A tyrosine lay among the strands of the target, a DUF5666 domain-containing protein from Paracoccaceae, with greasy side chains and charged glutamates for neighbors. An 89-residue minibinder was modelled against that mixed surface and edited in rounds, each starting from the best design so far, the baseline. Every structure and outcome here was computed, and none was measured in an experiment.

Target sequence: MLKHIGLTFAAALLLAGCAETMETGPKSAERENLVVRKAVVQTVDVEGRQVLLRGESGRMLSLDIGPEVRNLDQLESGDVVRLEYYESVAVKMADTSTPGEVTSVEIADRAPEGEKPGIAAGSAVNLVVTFVSYDPETSVVTFTMPDGTVDTTIVKPEMRAFAEARRPGDRVDVTIIRGVAISIEETTG

Starting binder: SSEAFIRFKELAEEYIEELRELRERGESVTLEEAKEMLRELMMNLFELLRDEDASEEELKEARDLLYEFVFELNATAGPELKKPANLNV

A model of the two together, with the target as the first chain:
């Protein structure tokens, strides 16, 4: 199970200019990012279900592999793996029919039988928060979670127009989707 | 048109419809069902993202379907999916 995928209320690269005019507020704002990296398997501990990867910069990443991943024993030191990281963050004004509850799902996936393992993890979060305030000098937004907890985050430039258009008490629908895929590139030489 | 997009779209639409049917019956999706649906969608999403033949319109539609799936999942989620999120991890 990949526990290293953080769920953060992170900055978004966004379709800026949701361009809703001034007074009723914004349409929506979203960010999507795909990062592809290659790494080399340094060690595989099949019994301990841990894999150590070395990236192109020389940085090391240790992964704990959940029991849902079959064929871990087919992964070998020296294998070149492709790491793909996907993040999508979307915000929009919630309407009266939008659920106010939190949904969070975390997964690990498995390779097709007979192939070297592909490892995937993902999460999907959808919730409605209540806007409290936005500080344009620091870009910090303050909001209330469904459980009543007050939290903050720094708003990326693409999200600032949306944040500036909010009024205290506005309900904001937030969706965060993250995924990590690790696939084996066979070495042909 | 991308075959990976067609596969993603068919799967997403199937799951969205299944979730709506559960809600109409007053039933909830279980944690195990939700994990399986998300797993299949994410694997197909990565296949789509690798597909050089996928158009920007297809990629946008896939993203919209993924958001719709997550909305329907939330609307149909049972108690085991109603947990505090780790937004700051």

In the starting model, the binder's second and third helices lay against the strands, with Leu45, Phe46 and Leu49 gathered around that target tyrosine, Tyr86. A loop following the third helix made further contacts.

Round one tried Phe46Leu, in the second helix, and the edit lowered predicted affinity. The phenylalanine had rested on the target's Glu84, Tyr86, Gly179, Val180 and Ala181. Leucine only grazed that area, and the pose shifted. It was still hydrophobic, but probably too short to cover the patch.

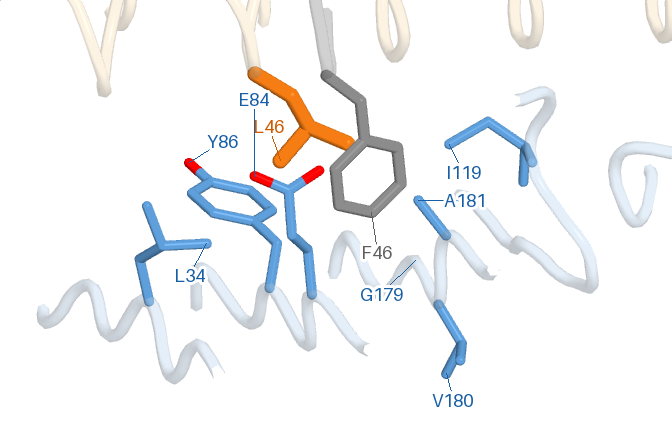
Phe46Leu near the target's Glu84, Tyr86 and Ala181, with the old side chain gray, the new one orange and target residues blue. Throughout, dashed lines are the polar contacts of just the one model drawn; the text counts only contacts that most of the models share.

With Ala77Val, in the loop, the binder was expected to bind equally well. Both side chains only brushed the target's Thr103, so the extra bulk found little use. Elsewhere, the binder's Met42 gained contact with the target's Ile177, while its Leu81 left the target's Val105.

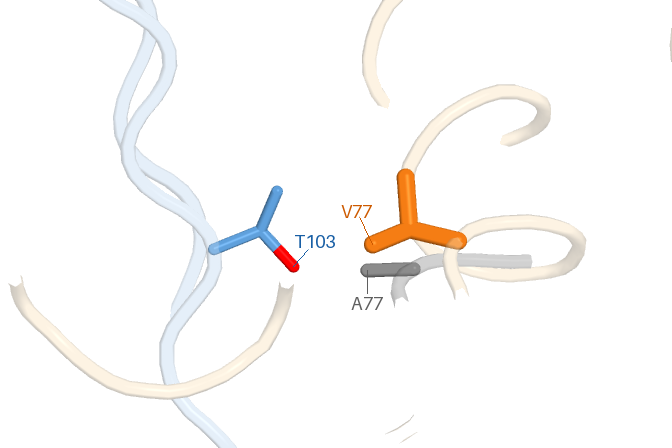
Ala77Val beside the target's Thr103.

Against the baseline, Leu38Ile+Met43Asn, both in the second helix, lost on predicted affinity. Leu38 had nestled against the target's Val105, Ile107, Ser123 and Ala124, whereas isoleucine, which branches closer to the backbone, just skimmed Gly122 and Ala124. Met43 had no lasting contact, and asparagine hardly reached the target's Ala120. The lost packing was the likelier cause, though neither edit was tried alone.

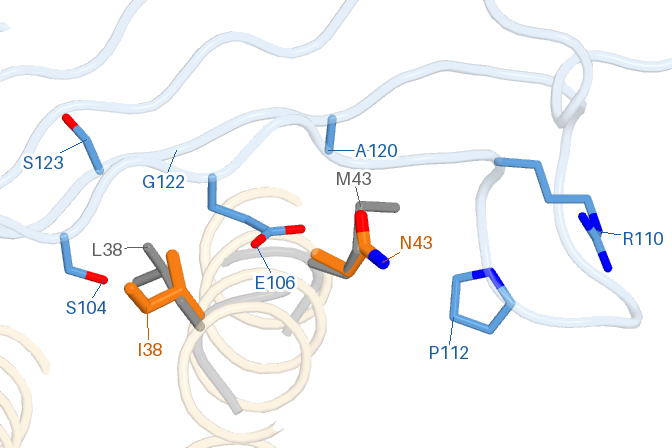
Leu38Ile+Met43Asn, with target residues including Ala120, Gly122 and Ser123.

Arg63Gln+Ala77Val seemed to disfavor complex formation in the model. From the third helix, Arg63 had formed salt bridges with the target's Glu30 and Glu32. Neutral glutamine traded them for a hydrogen bond to the target's Ser88, while Val77 made no stable contact. Since Ala77Val alone had changed little, the missing positive charge was probably responsible.

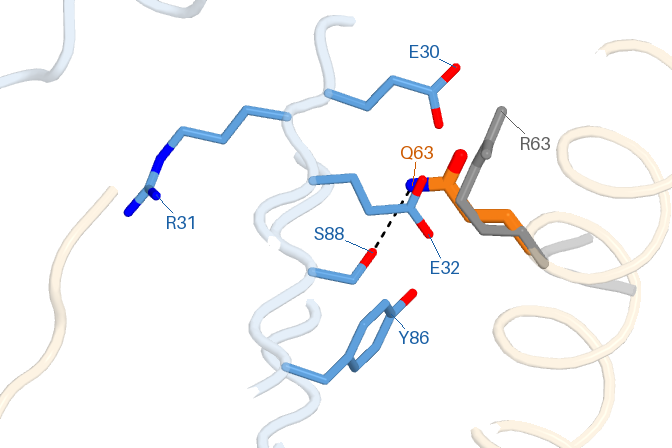
Arg63Gln among the target's Glu30, Glu32 and Ser88.

Next came Ala34Gly+Ala77Asp, which reduced computed affinity. The binder's Ala34, in the second helix, had lightly touched the target's Val105, as Ala77 had Thr103, and neither replacement held a contact. Other contacts came and went without clearly explaining the result. Glycine tends to destabilize helices, which may have contributed.

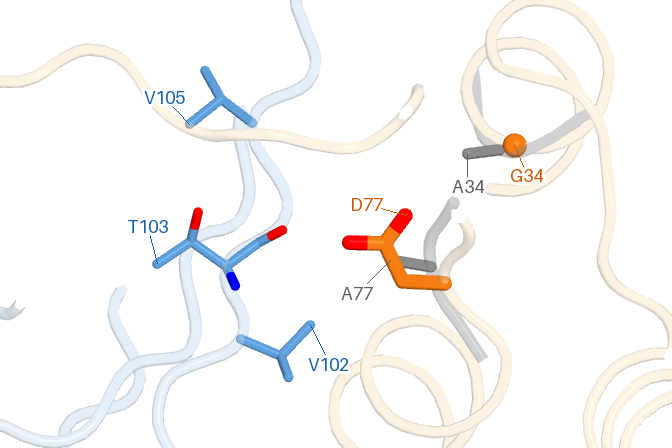
Ala34Gly+Ala77Asp near the target's Val102, Thr103 and Val105.

Given Leu81Asn, the binder was predicted to bind worse. This loop leucine had leaned on the target's Thr103 and Val105, while asparagine made only glancing contact with Thr103 and Ser104. A polar amide was presumably a poor partner for the methyl groups there.

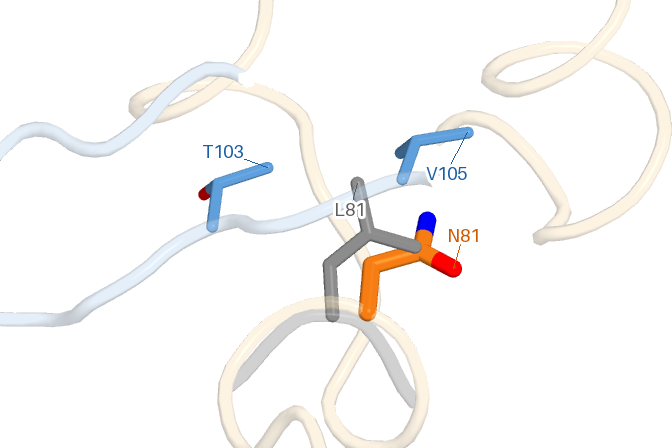
Leu81Asn next to the target's Thr103 and Val105.

The Phe46Asn+Val70Asn variant lost heavily to the baseline on predicted affinity. The model could no longer place the binder with confidence, so there were no new contacts to read. Phe46 had covered the patch around the target's Tyr86, and Val70, in the third helix, had sat on its Ala124, Thr175 and Ile177. Putting small polar residues on both helices probably removed too much hydrophobic contact, but the blame could not be divided.

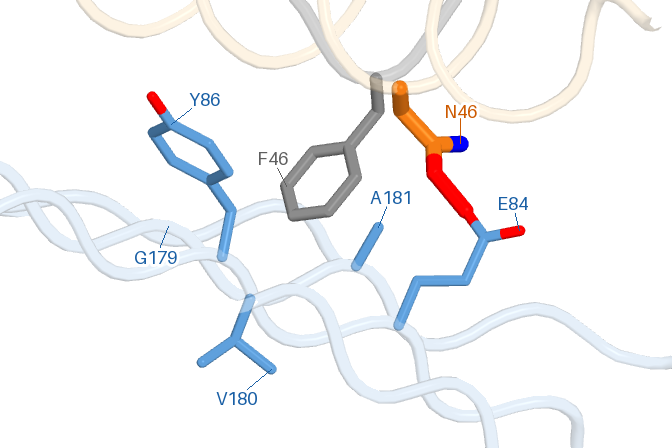
Phe46Asn, with the target's Glu84, Tyr86 and Gly179 to Ala181.

Phe46Arg appeared to leave modelled complex formation about where it was. Arginine gave up the ring's contacts with the target's Tyr86, Gly179 and Val180, but still lay along Glu84 and Ala181. It also formed a salt bridge with Glu84 and a hydrogen bond with Ser183. Set beside leucine, this suggested that the position needed reach, and that polar bonds could make up for lost ring packing. The tie left Phe46 in place.

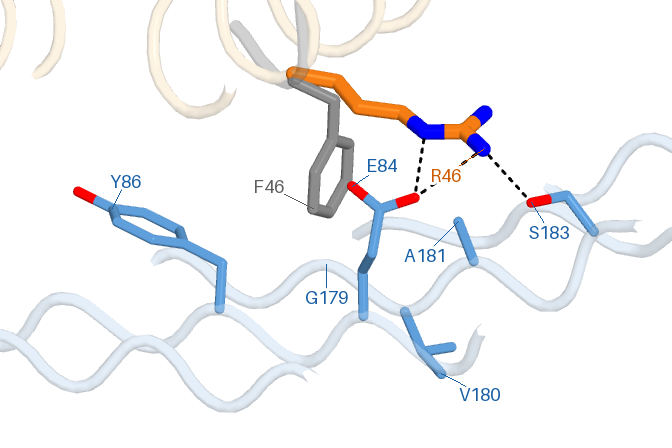
Phe46Arg with the target's Glu84, Tyr86, Ala181 and Ser183.

Ala34His+Arg50Asn, both in the second helix, cut predicted affinity sharply. Arg50 had paired with the target's Glu84, despite lying near the like-charged Arg82. Asparagine hydrogen-bonded to both but offered no salt bridge, and His34 found no steady partner. The binder's Val70 and Asn74 also lost hold of the target's Thr175 and Asn126, respectively. Either edit could have caused this wider loosening.

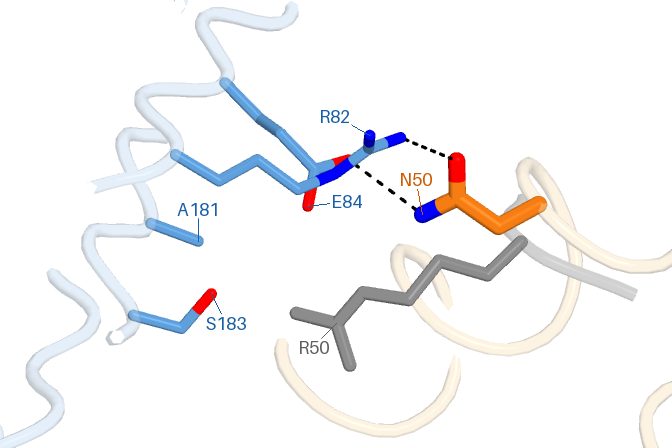
Arg50Asn near the target's Arg82 and Glu84.

With Leu38Phe+Tyr67Phe, the binder was expected to bind better. Phe38 kept the leucine's partners and extended to the target's Gly122 and Ile177. In the third helix, Phe67 gave up tyrosine's hydrogen bond to the target's Ser88, but stayed against Ser88, Ala90, Thr175 and Ile177 and added Val89.

The pose shifted too, bringing the binder's Met42, Phe46 and Glu47 onto the target's Ile177, Ile119 and Pro117, respectively, while its Asn74 parted from the target's Asn126. Broader hydrophobic coverage plausibly outweighed the lost hydrogen bonds, though neither edit could take the credit alone. This pair became the new baseline.

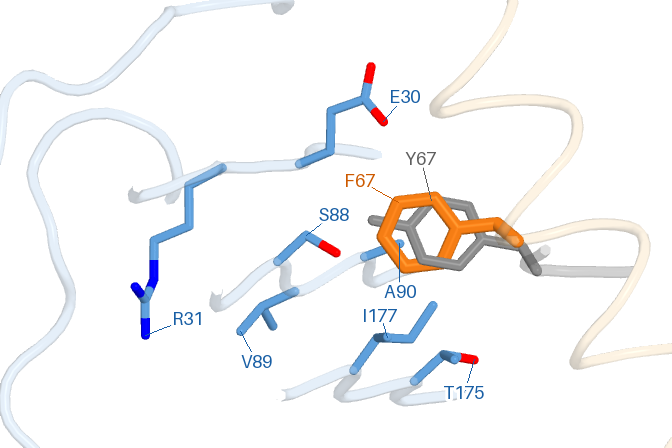
Tyr67Phe against the target's Ser88, Val89, Ala90, Thr175 and Ile177.

Phe71Asp, in the third helix, tied with that baseline on computed affinity. The phenylalanine had no consistent contact, whereas aspartate formed a salt bridge with the target's Lys92. An exposed ion pair often gains little over contact with water, and the binder's Arg50 also lost a hydrogen bond to the target's Ser183. The edit was not kept.

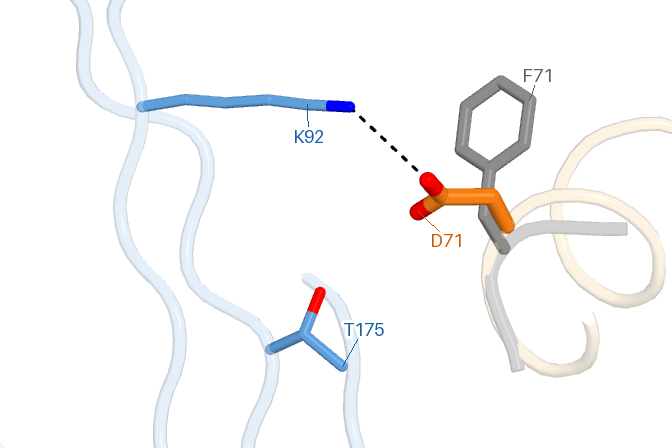
Phe71Asp with the target's Lys92 and Thr175.

Ala85Leu seemed to make little difference to modelled complex formation. In this baseline the loop alanine had no regular contact, and leucine reached the target's Ser104 and Val125. The added packing brought no clear benefit, for reasons the contacts did not reveal.

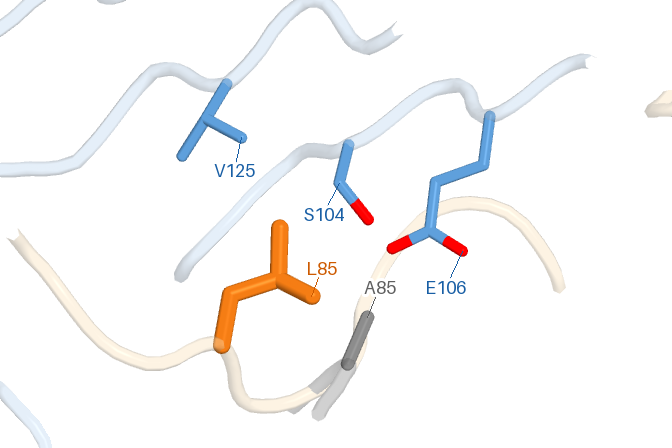
Ala85Leu near the target's Ser104 and Val125, with the old binder overlaid on the new pose.

Glu47Ala, in the second helix, left predicted affinity essentially unchanged. Glutamate had rested on Pro117, in a target loop, and alanine did not reach it. Meanwhile the binder's Asn74 regained its hydrogen bond to the target's Asn126. The proline contact was apparently dispensable, or its loss was offset.

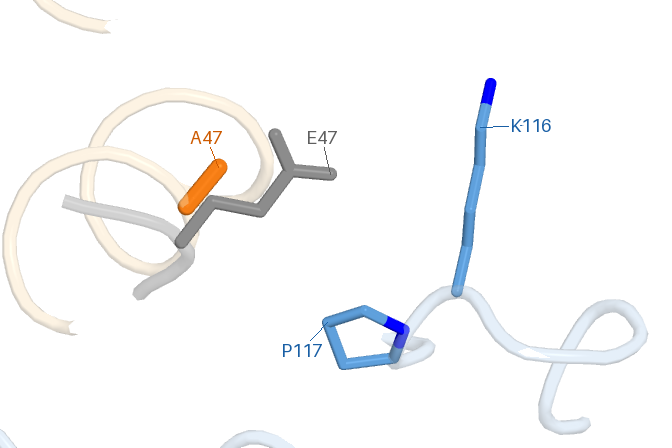
Glu47Ala beside the target's Lys116 and Pro117.

With Glu40Asp+Ala85Ser, the binder was expected to bind about as well as before. Shortening the acid in the second helix removed a faint contact with the target's Arg110, while the loop serine just grazed the target's Asp147. Both changes looked marginal, and the baseline stood.

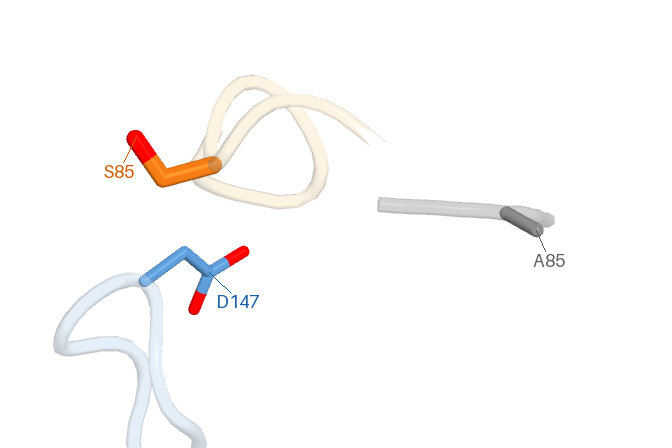
Ala85Ser near the target's Asp147, with the old binder overlaid on the new pose.

Against the baseline, Asn74Lys won on predicted affinity. From the third helix, asparagine had touched and hydrogen-bonded to the target's Thr103. Lysine lay along the target's Pro99, Thr103 and Asn126, forming hydrogen bonds with Asn126 and the backbone of Pro99. Restoring the Asn126 bond had not been enough in earlier variants, so the longer reach to the Pro99 loop probably mattered. The edit was kept.

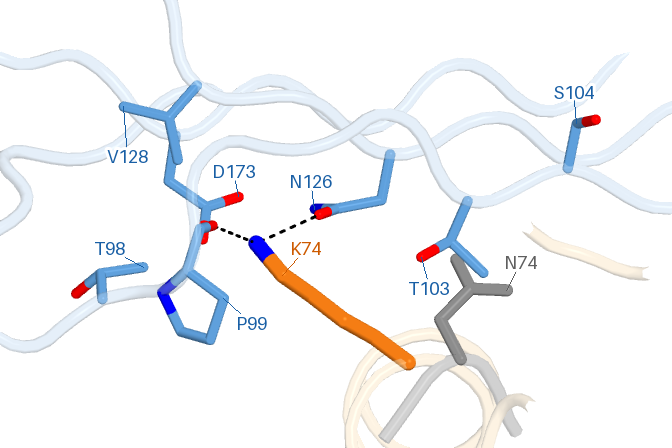
Asn74Lys among the target's Pro99, Thr103 and Asn126.

The best design overall therefore carried Leu38Phe+Tyr67Phe+Asn74Lys. It had a confidently modelled interface and was predicted to bind far better than the starting binder.

Final binder: SSEAFIRFKELAEEYIEELRELRERGESVTLEEAKEMFRELMMNLFELLRDEDASEEELKEARDLLFEFVFELKATAGPELKKPANLNV

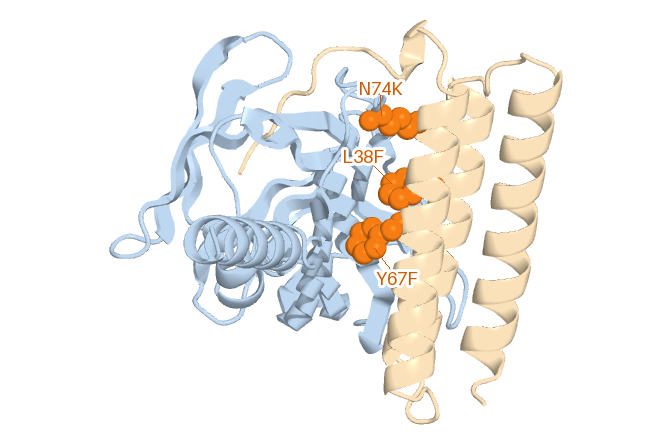
The whole final complex, with the target pale blue, the binder pale orange and the changed side chains as orange spheres.

For this target, the predictions favored broad hydrophobic coverage of the strands. Phenylalanines at binder positions 38 and 67, tested only together, covered the target's Val105, Ile107 and Ala124 on one side and Ser88 to Ala90 on the other, with both touching Ile177. Binder position 46 needed a large side chain, either phenylalanine against the target's Tyr86 or arginine reaching its Glu84. The binder's Val70 and Leu81 supplied smaller nonpolar contacts.

Around that core, the predictions favored long, positive side chains on the binder: Arg63 for the target's Glu30 and Glu32, Lys74 for its Pro99 backbone and Asn126, and probably Arg50 for its Glu84. Binder positions 47, 71 and 85 tolerated the changes tried, as did 40, and 77 accepted valine. The things to avoid were leucine at 46, asparagine at 81 and, on the evidence of paired edits, isoleucine at 38, glycine or histidine at 34, asparagine at 46 and 70, and neutral replacements for the arginines facing the target's glutamates.